# Substitutions in a minibinder against a Fic family protein

The binder covers a mostly helical surface of a Fic family protein from Pseudomonadota, where nonpolar side chains lie among charged ones and beside an acidic loop. All structures here are models, and every binding effect is a prediction drawn from them.

Target sequence: MHFEAPPSERLAVEMSRLLEWLEHTSPEGAHPLAAVTRAGIAHLWFESIHPFEDGNGRIGRAIAESALARAISTPTFSALSKSLLKHRRDYYAMLEAASSTLVIDDWLSWFADRALEAQYSADELVRFLIEKTRLMD

Starting binder, 71 residues: MKTVTVKFGDKEYKLTLKKVAKLISFKLGIDVENQFDESDLNDIGFFAQVVLDNIKPEKRDEAIKILEEDD

This is the structural model for those sequences.
């Protein structure tokens, strides 16, 4: 254990690797990935690093939303967090399974379904906000 | 007002919660400035330092602009 880096240094290295991977896999990067795949891997990876005492869910979901937003050409209100938390128990179970088995295909398939659900929810929210604005006039 | 210290180049900067969150938002390309409160400051200050350590050369001027704003 004397040669193991302190936890804060290890976390910094892990986070740097994630940020580099995000740049390499972006649409402008050397190895672009499909948006949903990129977002799902980035989210799983951040949650596996688990760098904070609190707020890991918030930042991990923001990273996934960032990855989806960069690939989607149309403006959207992201509802990814709502979609994931609507399925809270499956969400935590899928993350745990992916982390413990290191087989991520089921996670990515499940995550893709949540991203699709979020797209539909975002469309409904936009319609609701437009109707609310009109009623307040 | 609580701050965290980050290093960029040969300088140190004392950042408020607002500025830490703005720097992270810059890196992610989405606005996360309302996701945190003062109890998160040390954790997201750590993340902000990682962000600064990974800034590409062509984006250094923008990062310095954020670090040096009046906020």
């Amino acid at each position: 254990m004397h040669f193991e880096a302190p936890p804060s240094e290890r976390l910094a290295v892990e986070m740097s690797r994630l940020l580099e991977w995000l740049e390499h896999t972006s649409p402008e990067g050397a190895h672009p990935l499909a948006a949903v795949t990129r977002a799902g891997i980035a989210h799983l990876w951040f949650e596996s690093i688990h760098p904070f005492e609190d707020g890991n869910g918030r930042i991990g979901r923001a990273i996934a939303e960032s990855a989806l937003a960069r690939a989607i050409s149309t403006p959207t209100f992201s509802a990814l967090s709502k979609s994931l938390l609507k399925h809270r128990r499956d969400y935590y179970a899928m993350l745990e399974a992916a982390s413990s088995t290191l087989v991520i295909d089921d996670w990515l398939s499940w995550f893709a379904d949540r991203a699709l659900e979020a797209q539909y929810s975002a469309d409904e929210l936009v319609r609701f906000l437009i109707e609310k604005t009109r009623l307040m006039d | 007002m609580k701050t965290v210290t980050v290093k960029f180049g040969d300088k140190e900067y004392k950042l408020t919660l607002k500025k830490v969150a703005k720097l992270i938002s810059f890196k992610l390309g989405i606005d996360v400035e309302n996701q945190f409160d003062e109890s998160d400051l040390n954790d997201i200050g750590f993340f902000a330092q990682v962000v600064l350590d990974n800034i590409k050369p062509e984006k250094r001027d923008e990062a310095i602009k954020i670090l040096e704003e009046d906020d």

Each trial alters the incumbent, the best design so far, and is compared with it. Substituted positions always belong to the binder.

## K to Y at position 27

The predicted effect of this substitution is to improve binding. In the binder's first helix, K27 lies against target L19 and forms a salt bridge with target E23. Tyrosine gives up the bridge but keeps the L19 contact, and binder L28 gains contact with target A62. Nonpolar packing may outweigh an exposed charge pair here. The variant becomes the incumbent.

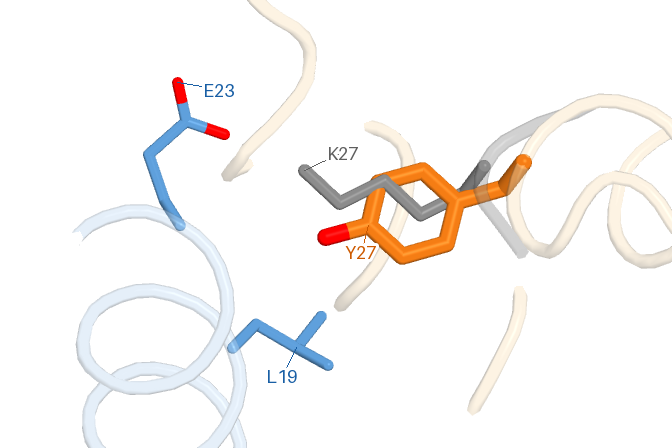
K to Y at position 27 beside target L19 and E23, with the old side chain gray, the new one orange and target residues blue. Throughout, dashed lines are the polar contacts of just the one model drawn; a bond that most other predictions lack is treated as absent in the text.

## F to T at position 36, D to V at 43, V to S at 50, V to M at 51

For this variant, predicted association is strongly disfavored, and no reliable pose emerges. Threonine and serine remove nonpolar surface that meets target I59, A12 and M15, while valine cannot make binder D43's side-chain hydrogen bond to the target E53 backbone. Their separate effects are unknown.

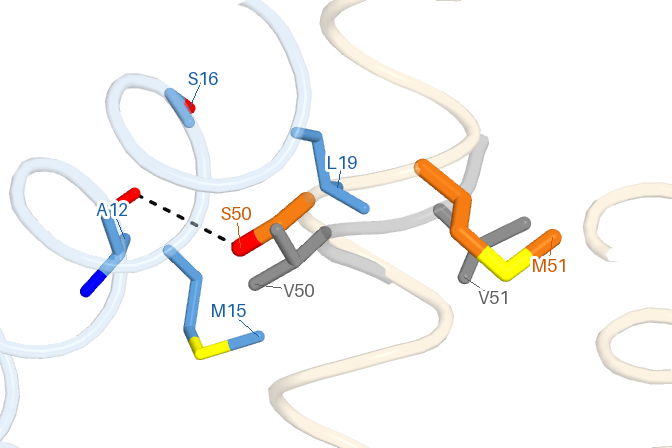
V to S at position 50 and V to M at 51, near target A12, M15 and L19.

## F to E at position 36, F to W at 46, V to Y at 50, V to L at 51

Given these substitutions, the variant is expected to bind far less well, and its placement is uncertain. Larger side chains in the second helix may crowd target L11, A12 and M15. Glutamate also puts a charge where binder F36 touches target I59.

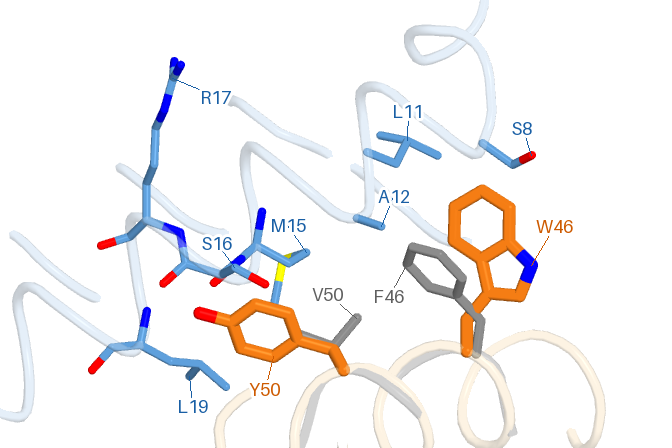
V to Y at position 50 and F to W at 46, overlaid on the earlier pose near target L11, A12 and M15.

## F to I at position 36, K to R at 56

Together, these loop substitutions improve predicted binding. Isoleucine only grazes target I59, whereas phenylalanine rests on both R58 and I59. Arginine retains the salt bridge to target E23. Elsewhere, binder I44 gains target F52, binder F46 gains target M15, and binder D40 no longer lies close to the like-charged target D54, although binder L28 loses target A62. The benefit may come from this resettling. Both substitutions are carried forward.

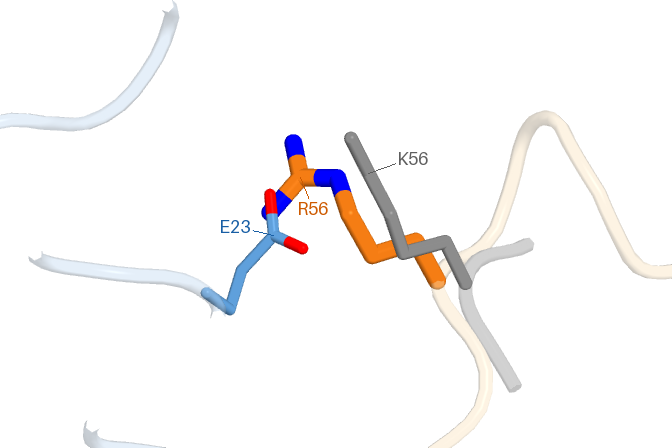
K to R at position 56 beside target E23.

## T to N at position 16, R to D at 56

With this pair, modelled association is heavily disfavored and no dependable pose is found. Binder T16, in a loop, has no consistent target contact. Charge reversal at 56 is the likelier cause, since it replaces the salt bridge partner of target E23 with another acid.

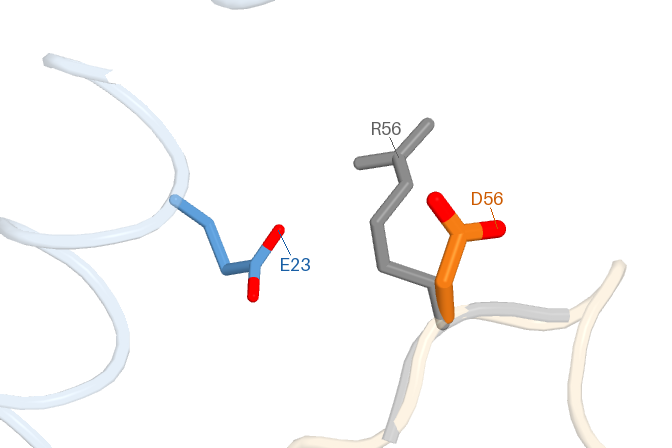
R to D at position 56 beside target E23.

## F to Y at position 8, D to Q at 43

This variant is expected to fall far short of the incumbent, with no settled binding mode. Binder D43 touches target F52 and hydrogen-bonds to the E53 backbone, an arrangement the longer glutamine may disturb. Binder F8, in the first strand, lacks steady target contact but could matter to the fold.

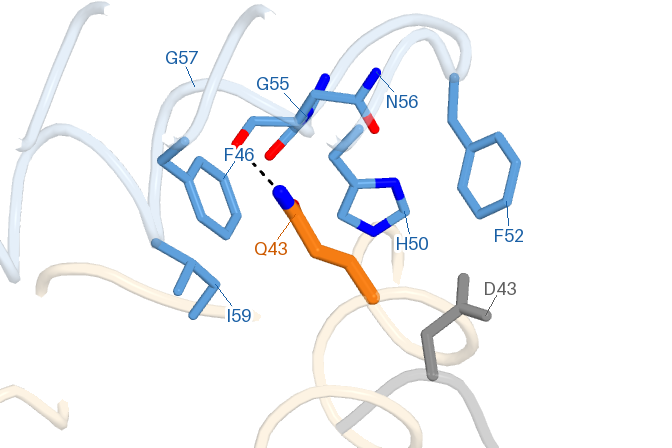
D to Q at position 43 near target F52, G55 and I59.

## Y to R at position 27, D to Y at 43

These substitutions sharply reduce predicted binding and leave the pose unresolved. Arginine removes the ring lying on target L19, and tyrosine places a bulky ring where aspartate meets the target's acidic loop. Either could be responsible.

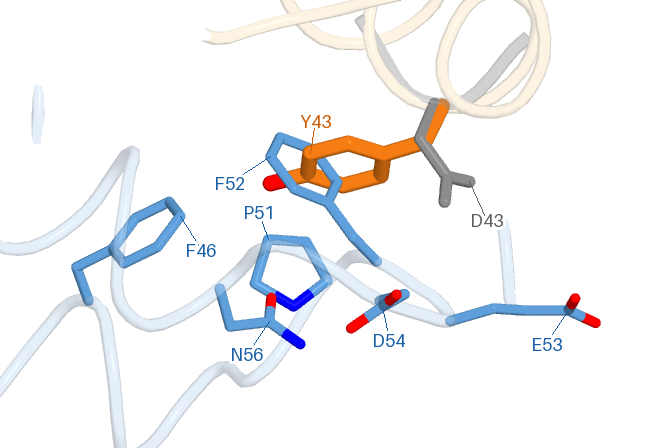
D to Y at position 43, overlaid on the earlier pose near target F52, E53 and D54.

## Y to R at position 27, I to V at 36

For this binder, computed association is much less favorable, without a credible pose. Valine shortens a side chain that hardly reaches target I59. Arginine at 27 is shared with the preceding trial, which suggests, without isolating it, that it is a poor substitute for the ring on target L19.

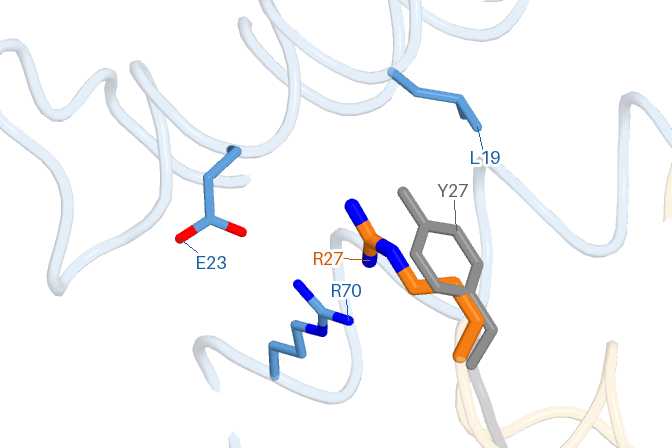
Y to R at position 27, overlaid on the earlier pose near target L19, E23 and R70.

## Q to F at position 35

Given phenylalanine at this loop position, the variant is expected to bind less well than the incumbent. The backbone hydrogen bond to target R58 persists, and the ring adds packing against that residue. These contacts do not explain the decline.

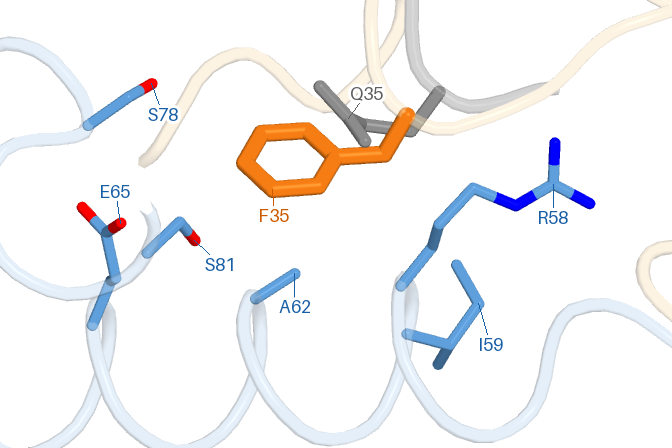
Q to F at position 35 near target R58, I59 and A62.

## Y to K at position 27, I to V at 30, I to F at 36, R to K at 56

This set, which restores three starting residues, lowers predicted binding. K27 regains its salt bridge to target E23, and V30 trades target A62 for E65. Binder D40 again approaches target D54, while binder I44 and F46 lose target I59 and M15, respectively. The recovered bridge apparently does not offset the other changes.

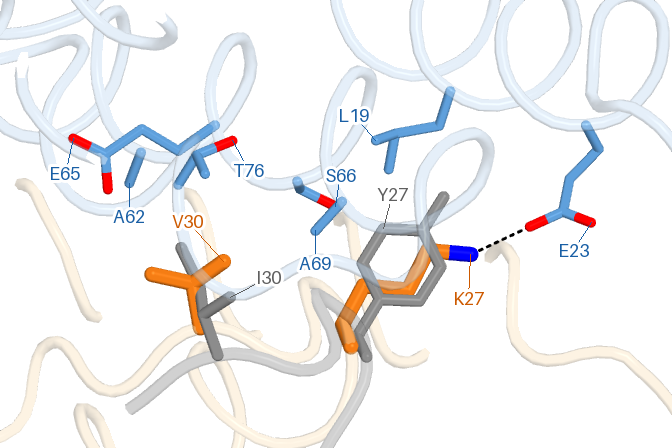
I to V at position 30 and Y to K at 27, near target L19, E23, A62, E65 and S66.

## L to H at position 28

With histidine here, predicted association is strongly disfavored, and the binder cannot be placed reliably. L28, in the first helix, nestles against target S66 and hydrogen-bonds to it through the backbone. A rigid, polar ring probably fits this close approach poorly.

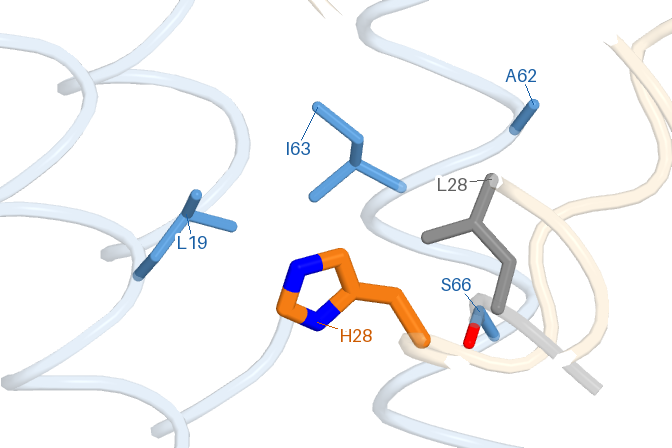
L to H at position 28 near target L19, I63 and S66.

## F to I at position 46

Given this substitution, binding is expected to fall far below the incumbent's, with no trustworthy pose. The binder's F46 ring spans target L11, A12 and M15. In this background, the shorter, branched isoleucine may be unable to cover that patch.

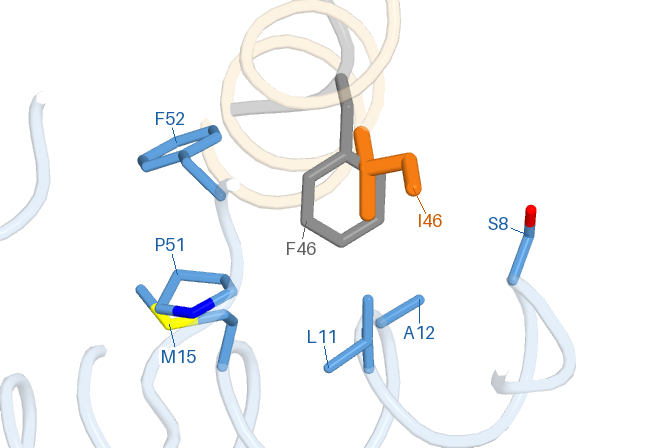
F to I at position 46 near target L11, A12 and M15.

## V to T at position 32, Q to E at 35, I to L at 44, F to L at 46

These substitutions greatly weaken modelled binding, and no clear pose results. The leucines reshape second-helix side chains that meet target F52 and I59 (position 44) and L11, A12 and M15 (position 46). The loop substitutions add polarity near target A62 and charge near R58. No single cause can be assigned.

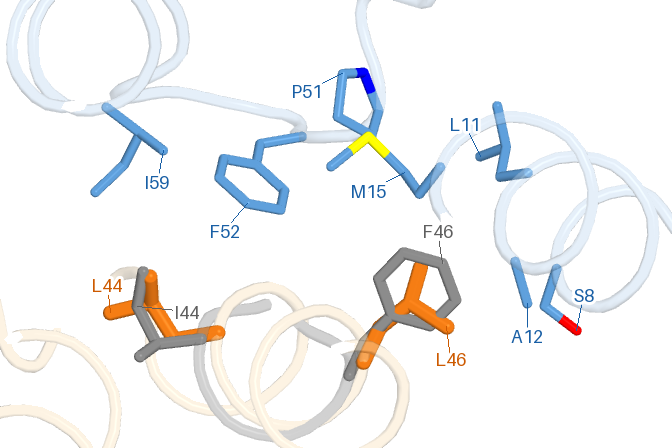
F to L at position 46 and I to L at 44, near target L11, M15, F52 and I59.

## I to E at position 30

For the binder carrying glutamate here, predicted association is far less favorable and the pose is undetermined. Loop residue I30 rests on target A62 and S66. A carboxylate would likely be costly to bury there, particularly near target E65.

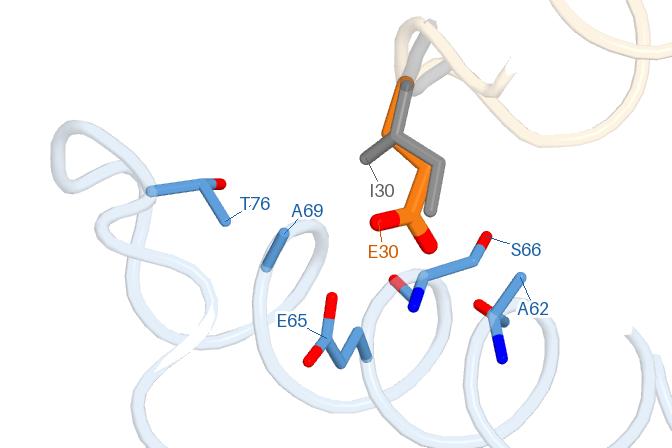
I to E at position 30, overlaid on the earlier pose near target A62, E65 and S66.

## Y to F at position 27, I to V at 44, V to I at 51, R to A at 56

This variant is expected to trail the incumbent by a wide margin and has no convincing pose. Alanine removes the salt bridge to target E23, and valine offers less surface to target F52 and I59. Either may matter more than the conservative changes beside target L19.

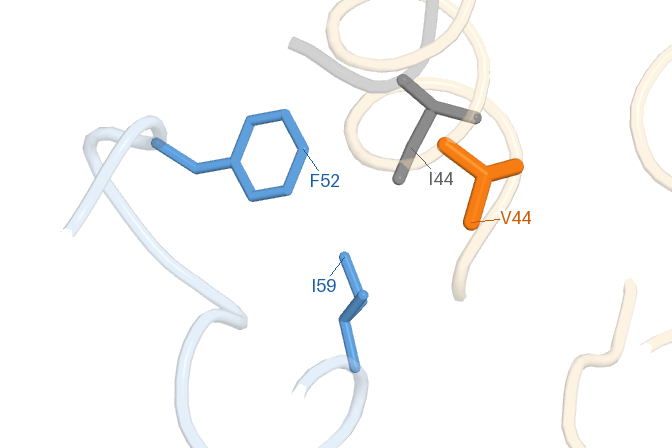
I to V at position 44 near target F52 and I59.

## Q to F at position 35, D to Q at 43, F to I at 46, V to A at 50

The predicted effect of this combination is to improve binding. F35 loses the backbone hydrogen bond to target R58 but lies against both R58 and I59. Q43 gives up the bond to target E53 and contacts L11, P51 and F52. I46 exchanges target M15 for S8, while A50 retains target M15 and L19. Binder V32 and I36 now pack against target I59, and binder D40 loses its salt bridge to target R58.

F35 and I46 each lower predicted binding alone, as does Q43 when paired with Y8. Smaller side chains at 46 and 50 may let the second helix settle differently, although no trial isolates alanine's role. All four enter the incumbent.

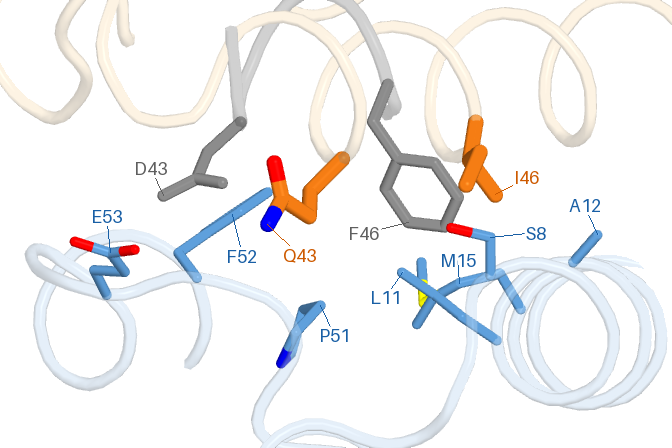
F to I at position 46 and D to Q at 43, near target S8, L11, A12, P51 and F52.

## I to L at position 46, N to D at 54

With this pair, computed association is strongly disfavored, and no firm pose emerges. Leucine changes the branching against target S8, L11 and A12. Binder N54 touches target L19 and E20, so aspartate may be repelled by the latter.

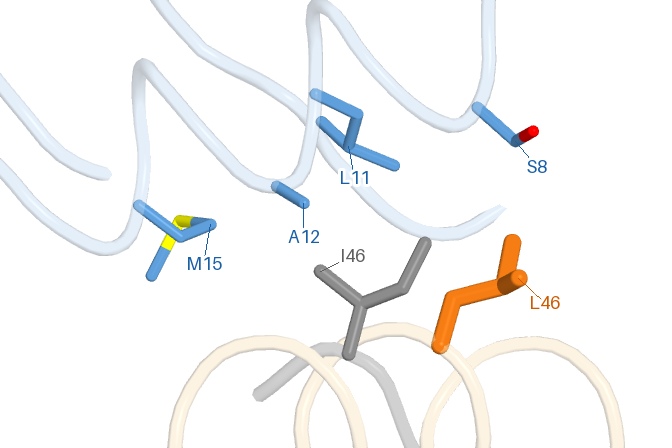
I to L at position 46 near target S8, L11 and A12.

## D to K at position 40, A to K at 50

Given two lysines, the variant is expected to bind far less well, and its position is unresolved. Binder D40 hydrogen-bonds to the backbone of target E53 and D54, which lysine may not reproduce despite its complementary charge. At 50, a long charged side chain confronts the nonpolar target M15 and L19.

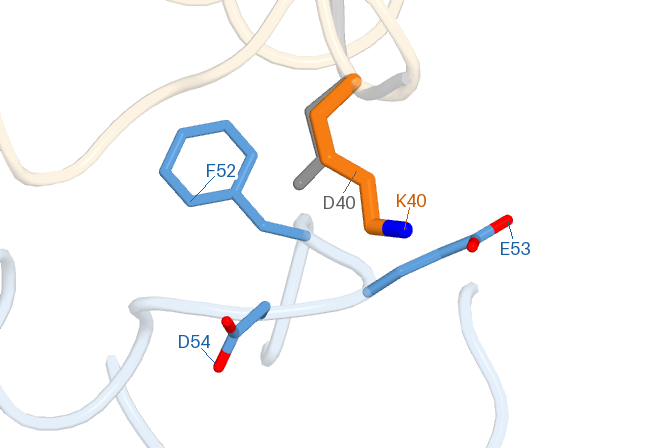
D to K at position 40, overlaid on the earlier pose near target F52, E53 and D54.

## Y to S at position 27, F to I at 35, F to Y at 47, N to A at 54

These substitutions severely reduce predicted binding, leaving no reliable pose. Smaller side chains replace those touching target E23 (position 27), R58 and I59 (35), and L19 and E20 (54). Tyrosine at 47 adds a hydroxyl among the nonpolar target M15, L19 and I63. Any of these could contribute.

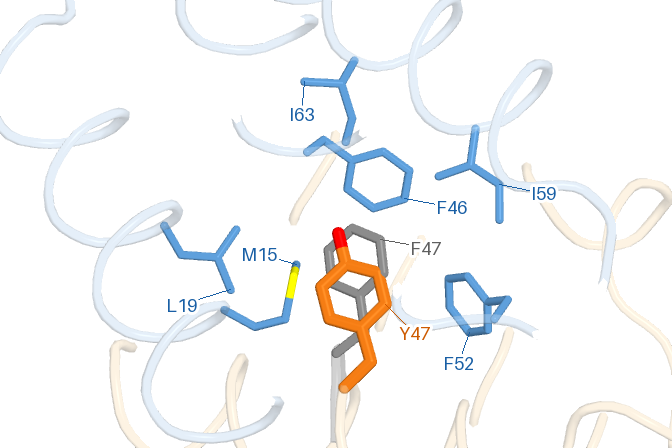
F to Y at position 47 near target M15, L19 and I63.

## The final design and what the target favors

The best design combines Y27, F35, I36, Q43, I46, A50 and R56. Its modelled interface is confident, and it is predicted to bind far better than the starting design.

Final binder: MKTVTVKFGDKEYKLTLKKVAKLISFYLGIDVENFIDESDLNQIGIFAQAVLDNIRPEKRDEAIKILEEDD

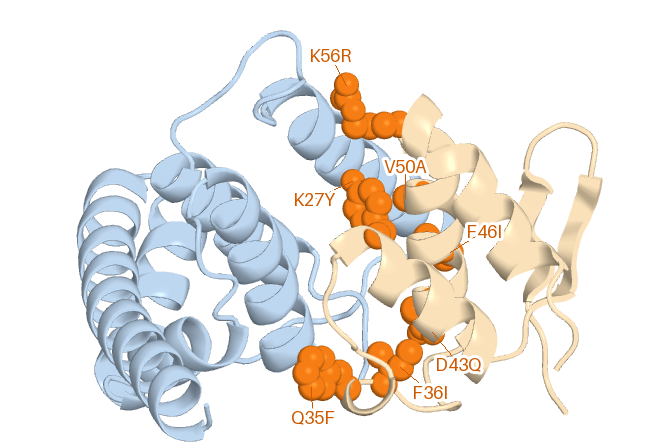
The final complex, with the target pale blue, the binder pale orange and side chains that differ from the start as orange spheres.

The predictions favor a largely nonpolar center. Binder F47 and a small A50 cover target M15 and L19, I46 meets target L11 and A12, and I44 meets target F52. Binder V32, F35 and I36 gather on target I59, while aliphatic L28 and I30 flank target S66. F35, Q43, I46 and A50 are supported only as a set.

At the edges, the models favor Y27 hydrogen-bonding to target E23, a positive residue at 56 pairing with the same glutamate, neutral N54 beside target E20, and D40 engaging the acidic loop's backbone. They disfavor histidine at 28 and glutamate at 30. Evidence from combined substitutions also argues against arginine at 27, losing the positive charge at 56, and bulky or polar side chains at 50.